The target is a fibronectin type-III domain-containing protein.

Target sequence: MVIKNRDDNELPGPPSKPQVTDVTKNSVSLSWQPGLAGATPISSFVIEAFSQSVSNSWQTVADHVKTTQYTVKGLRPNTIYLFMVRAVNTQGLSDPSPMSEPVRTQGTWISLHGTVE

Starting nanobody, numbered sequentially along the chain: DVQLVESGGGLVQPGGSLRLSCAYSGSISKILYMDWYRQAPGKERELVAGIDLRKPSDADSTNYADSVKGRFTISRDSAKNTVYLQMNSLKPEDTAVYYCNALLPAYGGLENYWGQGTQVTVSS

Here is the predicted structure of the unmutated complex.
């Protein structure tokens, strides 16, 4: 095919708004639903994160995610993040999901179990 | 669309206490977080304490910088549209301009609104 104007039905639809299911000082766990399939089945997801204090831009933080749940690691403590997810098929990437609710990673724990980071 | 007015700063001796207030007005139903930041001369502005206004309980909604944990307490009075910072056991290192910050949704991300700041000076 020489030209794909708009790619209206070739790409998958965007996933649902990611839900934050868990938060630690260095990670955020997300859950979402896939959107409509495009011309080929959805094969994976890409996760993007935004933090004004880190990069003031959207950055890919995970790719080739084969599930509709994922824990993003390596995040800074006491930092506010937003997340978006895109679906991937053989034709490319969907539009992004709606943004997640903003979430702040935890800070230092009061030591209840004798471990501190 | 949000206006923030800080008050309660001043001069205090080491070991003393102050209570800062931040009155917020405007599009307040959209506010996600209310935070206190501080900036000492020659340093970058840093988070001191924050509160997630979407949560009903302060116990699950507050965050603190390590340097102030156990000494400072952030709280809210939603009936008065005011957030407070109770600062106890003050040290000279706490000397800074303290800023109130509101975090709101914006197209493509988040938007901050800042107050004008209130000076806190801890010195004998």
């Amino acid at each position: 095919m020489v030209i794909k104007n708009r790619d209206d039905n070739e790409l998958p639809g965007p996933p649902s708004k990611p839900q934050v299911t868990d938060v630690t000082k260095n990670s955020v766990s997300l859950s979402w639903q896939p959107g409509l399939a495009g011309a080929t089945p959805i094969s994976s997801f890409v996760i993007e994160a935004f933090s004004q204090s880190v990069s003031n831009s959207w950055q890919t933080v995970a790719d080739h995610v084969k599930t509709t749940q994922y824990t993003v690691k390596g995040l800074r403590p006491n930092t506010i993040y937003l997340f978006m997810v895109r679906a991937v098929n053989t034709q490319g990437l969907s539009d992004p999901s709606p943004m997640s609710e903003p979430v702040r990673t935890q800070g230092t724990w009061i030591s209840l179990h004798g471990t501190v980071e | 669309d949000v206006q923030l007015v800080e008050s309660g700063g001043g001069l205090v001796q080491p070991g003393g206490s102050l209570r800062l207030s931040c009155a917020y007005s405007g599009s307040i139903s959209k506010i996600l977080y209310m935070d206190w930041y501080r900036q000492a001369p020659g340093k970058e502005r840093e988070l001191v304490a924050g509160i997630d206004l979407r949560k009903p309980s302060d116990a699950d909604s507050t965050n603190y910088a390590d340097s102030v944990k156990g000494r400072f307490t952030i709280s809210r009075d939603s009936a008065k549209n005011t957030v407070y910072l109770q600062m106890n056991s003050l040290k000279p290192e706490d000397t800074a301009v303290y800023y109130c910050n509101a975090l709101l949704p914006a197209y493509g991300g988040l938007e901050n609104y800042w107050g004008q700041g209130t000076q806190v000076t801890v010195s004998s």

All structures and outcomes described here were predicted by computer, and no binding was measured.

## Trial 1: Y33→Q/L110→F

Summed up in a word, the prediction for Y33→Q/L110→F was worse. In the starting binder, Y33 in CDR1 lay against target I80 and R104 and hydrogen-bonded to the R104 backbone, while L110 in CDR3 rested on target L82. The variant could not be placed reliably, and neither substitution could be blamed alone.

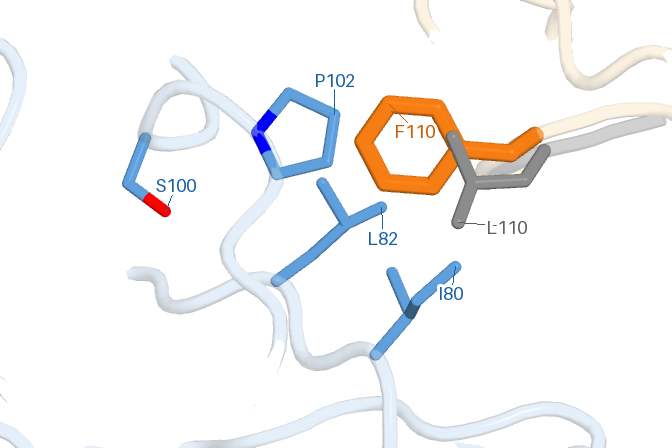
L110→F overlaid on the earlier pose near target I80, L82 and P102, with the old side chain gray, the new one orange and target residues blue. In every panel, a dashed line is a polar contact in that particular model; a bond that most other predictions lack is treated as absent in the text.

## Trial 2: R54→K

The thing to know about R54→K is that it weakened the predicted interaction. R54 in CDR2 had formed a salt bridge with target E101 and a hydrogen bond to the backbone of target P102. Lysine kept the charge but gave no dependable pose, suggesting that arginine's reach and branched hydrogen-bonding tip mattered too.

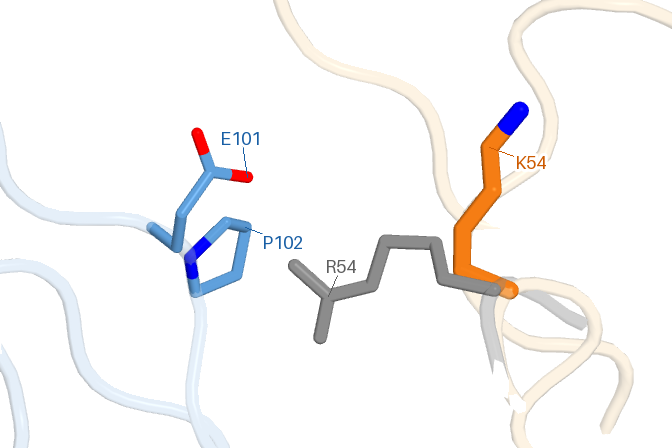
R54→K beside target E101 and P102.

## Trial 3: R54→F/L110→Y

Put simply, R54→F/L110→Y made the modelled binder stick less tightly. Phenylalanine could not replace the salt bridge to target E101, and tyrosine added bulk where leucine had met target L82. With the new pose uncertain, either could have been responsible.

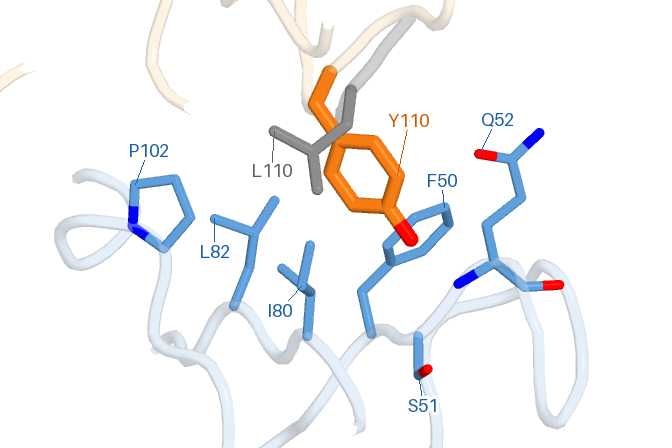
L110→Y overlaid on the earlier pose near target F50, Q52, I80 and L82.

## Trial 4: L110→Q

Predicted binding after L110→Q was weaker, so the starting design remained the current lead. No clear pose emerged, but a polar amide was probably a poor replacement for leucine against the hydrophobic target L82.

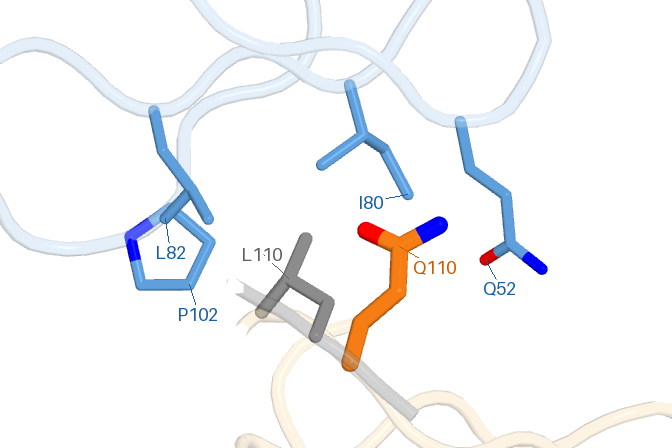
L110→Q among target Q52, I80, L82 and P102.

## Trial 5: G108→R

In a word, the prediction for G108→R was better, and the variant became the current lead. This CDR3 position hydrogen-bonded to target W58 through its backbone both before and after, so the contacts did not explain the gain.

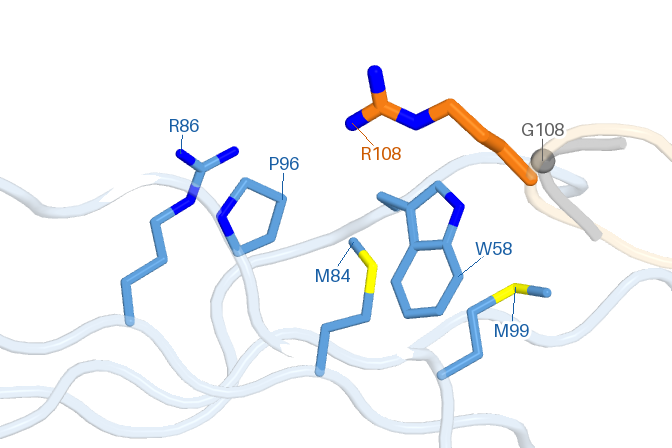
G108→R near target W58, M84 and R86.

## Trial 6: R54→Y/R108→K

The main point about R54→Y/R108→K is that it greatly weakened the computed interaction, leaving no trustworthy pose. Tyrosine removed the charge that had paired with target E101, whereas lysine could in principle have kept the backbone bond to target W58. That made position 54 the likelier cause, though the pair did not prove it.

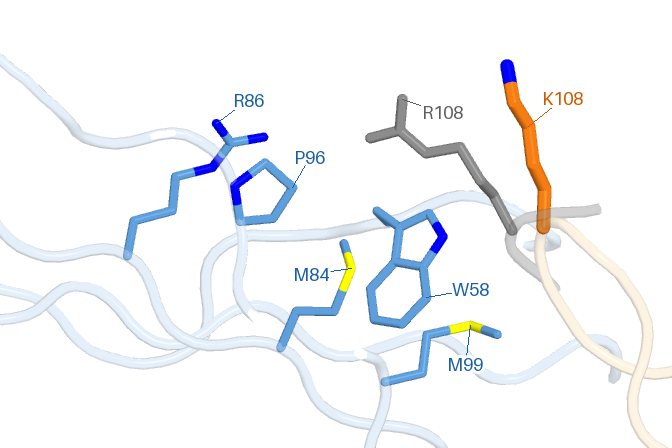
R108→K near target W58, M84 and R86.

## Trial 7: Y33→R/G50→E

Simply put, Y33→R/G50→E was predicted to make the binder hold far less tightly. Binder Y33 had leaned on target I80 and R104, and G50 in CDR2 had only grazed R104. The variant's placement was unresolved, but arginine may have repelled target R104, and glutamate may have lacked room despite its complementary charge.

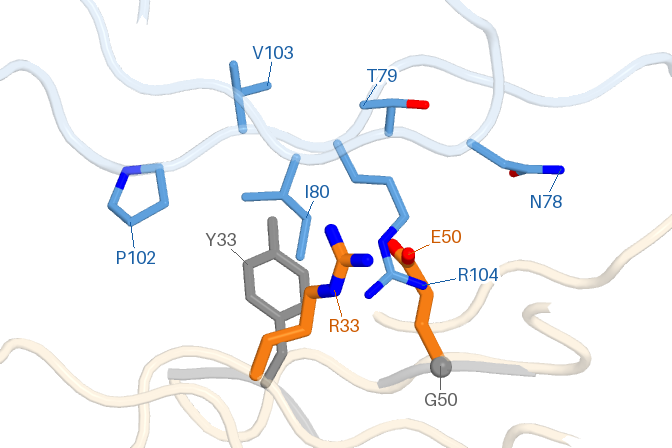
Y33→R/G50→E overlaid on the earlier pose near target N78, I80 and R104.

## Trial 8: Y33→H

Modelled binding after Y33→H was much weaker, with no reliable pose. Histidine retained a ring, but a smaller and more polar one, which probably suited target I80 and the hydrocarbon stem of target R104 less well.

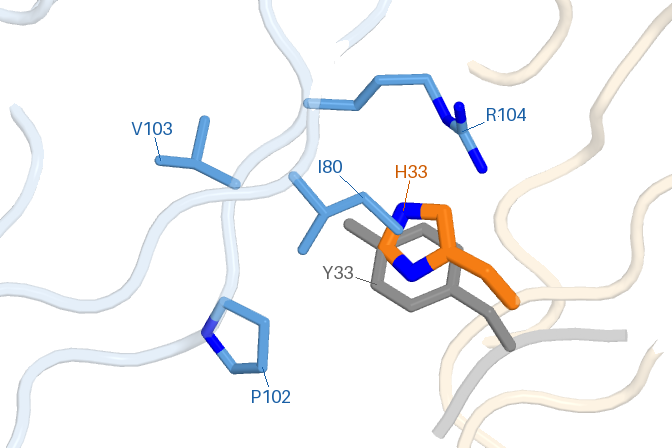
Y33→H beside target I80, P102 and R104.

## Trial 9: Y33→V/D35→F

The short verdict on Y33→V/D35→F was a far worse prediction. The pair removed both the ring lying on target I80 and R104 and the salt bridge from D35, in CDR1, to that same arginine. Either loss could have mattered, and the new contacts could not be established.

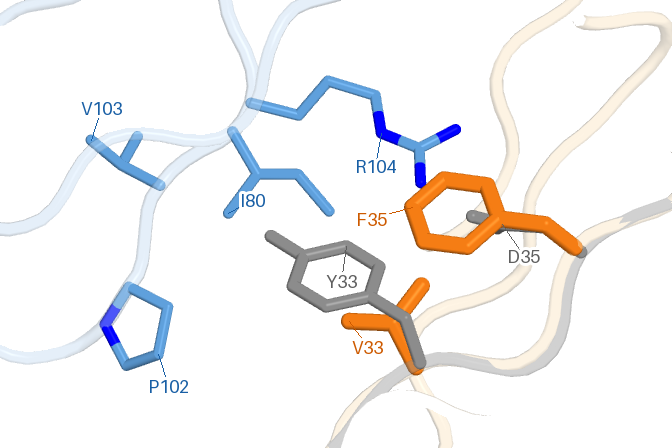
Y33→V/D35→F overlaid on the earlier pose near target I80, P102 and R104.

## Trial 10: G109→W

What matters about G109→W is that it weakened the predicted interaction. G109 in CDR3 had just brushed target F50, L82 and M99, whereas tryptophan settled against F50. Its bulk may have cost the loop more than the added contact repaid.

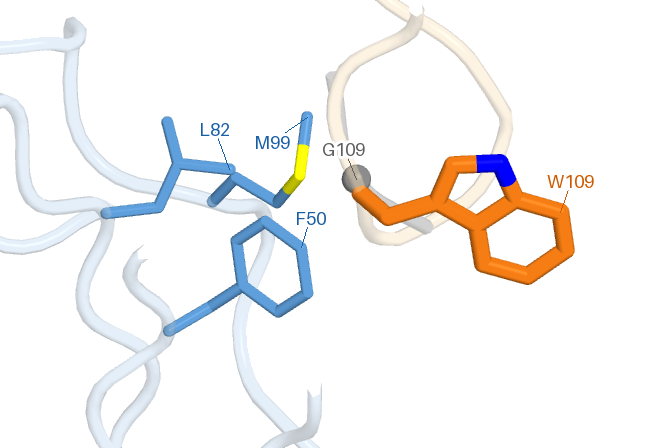
G109→W beside target F50, L82 and M99.

## Trial 11: R54→G/N112→Y

In plain terms, R54→G/N112→Y loosened the binder's predicted grip. Glycine removed the side chain that had engaged target E101 and P102, and tyrosine replaced the CDR3 amide that had hydrogen-bonded to target Q52. The pose was uncertain and the two effects could not be separated.

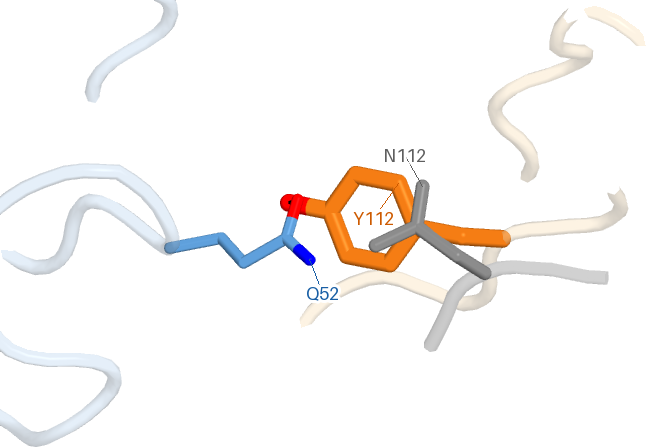
N112→Y beside target Q52.

## Trial 12: G50→E/R54→Y

Computed binding after G50→E/R54→Y was much weaker, and no convincing pose was found. The pair added a side chain near target R104 and gave up the salt bridge to target E101. Each substitution had appeared in another large loss, but neither was tested alone.

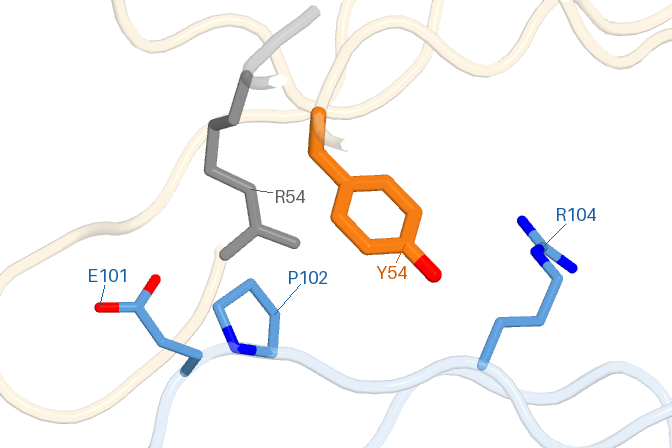
R54→Y near target E101, P102 and R104.

## Trial 13: L103→F

The best word for the predicted effect of L103→F was neutral. Like leucine, phenylalanine at this CDR3 position touched target I80, and it also reached target Q52, while binder framework residue K69 gained packing against target T108. These additions brought no clear benefit, and the current lead still carried only G108→R.

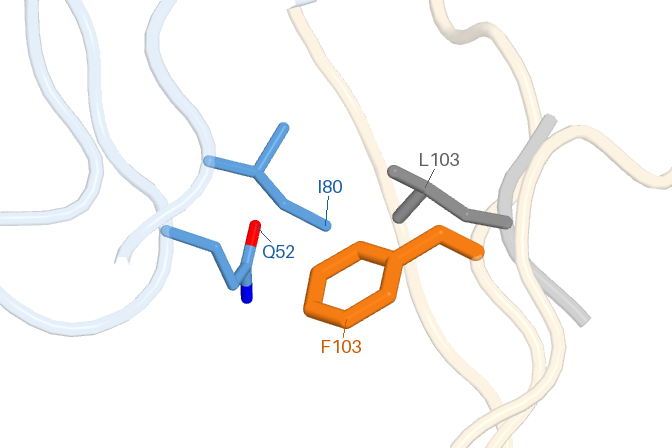
L103→F beside target Q52 and I80.

## Trial 14: L32→N/Y33→F

The thing to know about L32→N/Y33→F is that it greatly strengthened the modelled interaction, and both substitutions joined the current lead. In CDR1, N32 nestled against target P102, which leucine had only skimmed in the previous lead. F33 gave up tyrosine's hydrogen bond but kept target I80 and R104 and added P102, suggesting that the ring mattered more than the hydroxyl.

Elsewhere, binder N63 gained a hydrogen bond to the backbone of target T105, and the backbones of binder Y64 and L110 bonded to target N78 and Q52, respectively. Binder L47 lost its contact with N78. The whole interface may have settled differently, and neither substitution could take sole credit.

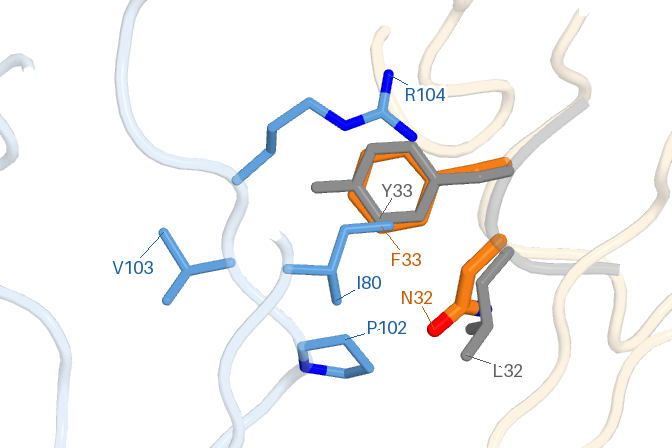
L32→N/Y33→F beside target I80, P102 and R104.

## Trial 15: R54→V/L110→V

Put simply, R54→V/L110→V made the binder stick less tightly in the prediction. V54 had no steady contact to replace those with target E101 and P102. Binder L110 had by now spanned target F50, Q52, L82 and P102, but the shorter valine reached only Q52 and L82. The recent hydrogen bonds from binder N63 and Y64 also disappeared, and binder R108 came close to the like-charged target R86.

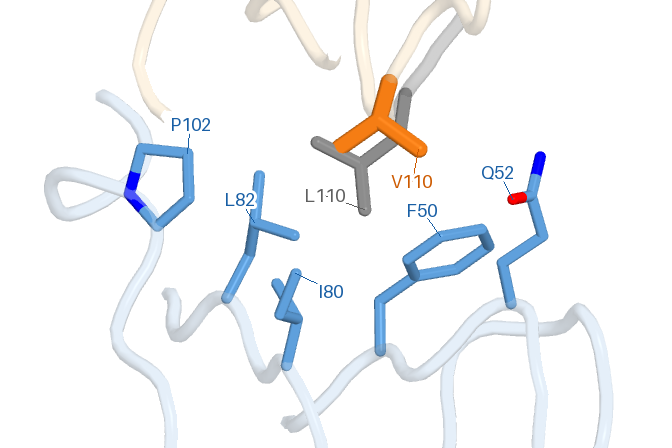
L110→V among target F50, Q52, L82 and P102.

## Trial 16: D35→T/G50→R

Expected binding after D35→T/G50→R was far weaker, with no well-defined pose. Threonine removed the acidic partner of target R104, while arginine put a bulky positive group where glycine had lightly met that residue. Lost attraction, repulsion and crowding were all plausible causes.

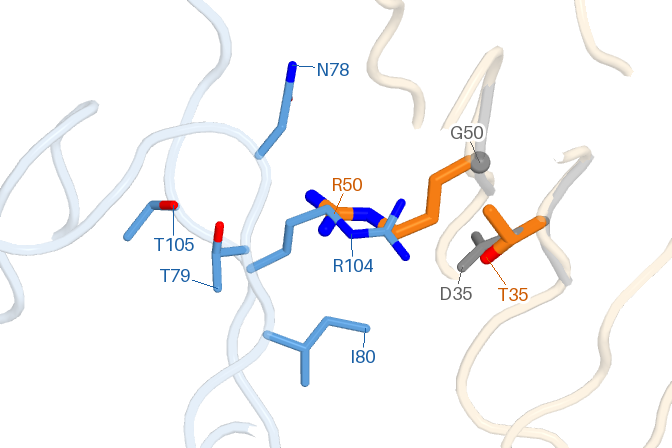
D35→T/G50→R overlaid on the earlier pose near target N78, I80 and R104.

## Trial 17: L103→V/G109→S

In one word, the prediction for L103→V/G109→S was better, and this variant became the current lead. V103 kept the contact with target I80, and S109 only brushed target F50, Q52, L82 and M99. The new packing came from other binder residues: R108 against target W58 and M84, and L110 against target I80. Together, the two substitutions may have let CDR3 sit more closely.

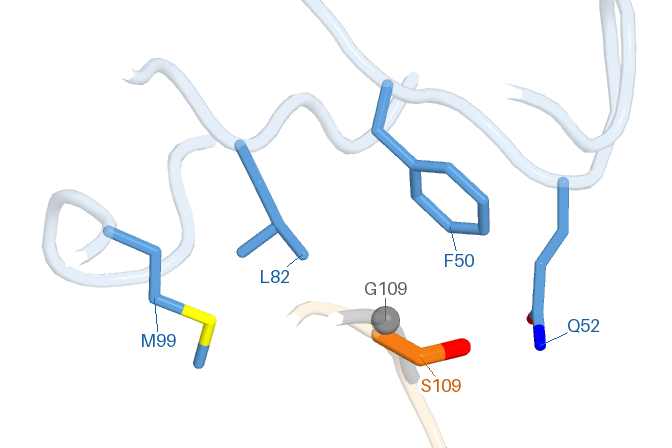
G109→S near target F50, Q52, L82 and M99.

## Trial 18: R108→Y/S109→L

The main point about R108→Y/S109→L is that it weakened the computed interaction. Y108 kept the backbone bond to target W58 and the contact with target M84, but traded packing against W58 for target P96. Binder L109 gained packing against target F50, as did binder P105 against target P102. As in trial 10, bulk at position 109 may have been costly, although the loss of R108 could also explain the result.

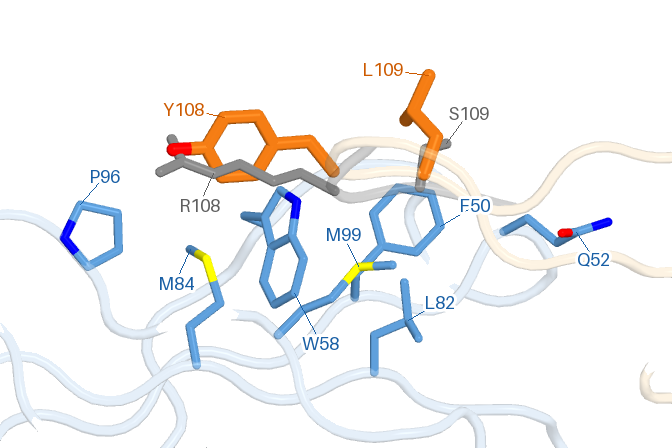
R108→Y/S109→L near target F50, W58, M84 and P96.

## The final design and what the target favors

The best design came from trial 17. It carried L32→N/Y33→F/L103→V/G108→R/G109→S and ranked far above the start, with a confidently predicted interface.

Final sequence: DVQLVESGGGLVQPGGSLRLSCAYSGSISKINFMDWYRQAPGKERELVAGIDLRKPSDADSTNYADSVKGRFTISRDSAKNTVYLQMNSLKPEDTAVYYCNAVLPAYRSLENYWGQGTQVTVSS

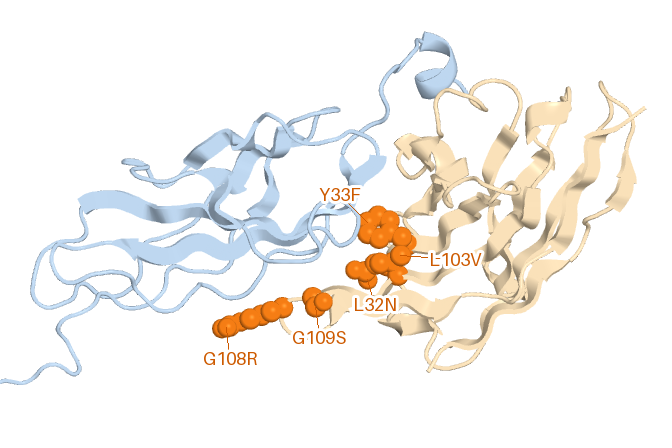
The final complex, with the target pale blue, the binder pale orange and side chains that differ from the start as orange spheres.

The predictions favored a hydrophobic core flanked by matched charges. On the binder, that meant phenylalanine at 33 over target I80, P102 and R104, leucine at 110 across target F50, I80 and L82, and a hydrophobic residue at the more tolerant position 103. Aspartate at 35 paired with target R104, and arginine at 54 with target E101. Arginine also suited position 108 beside target W58, while binder N112 and the framework supplied further hydrogen bonds. N32 with F33, and V103 with S109, were favored as pairs.

The predictions argued against replacing binder R54, even with lysine, and against histidine at 33, glutamine at 110 or bulk at 109. Evidence from paired substitutions also discouraged losing D35, resizing L110 or putting a large charged residue in place of G50.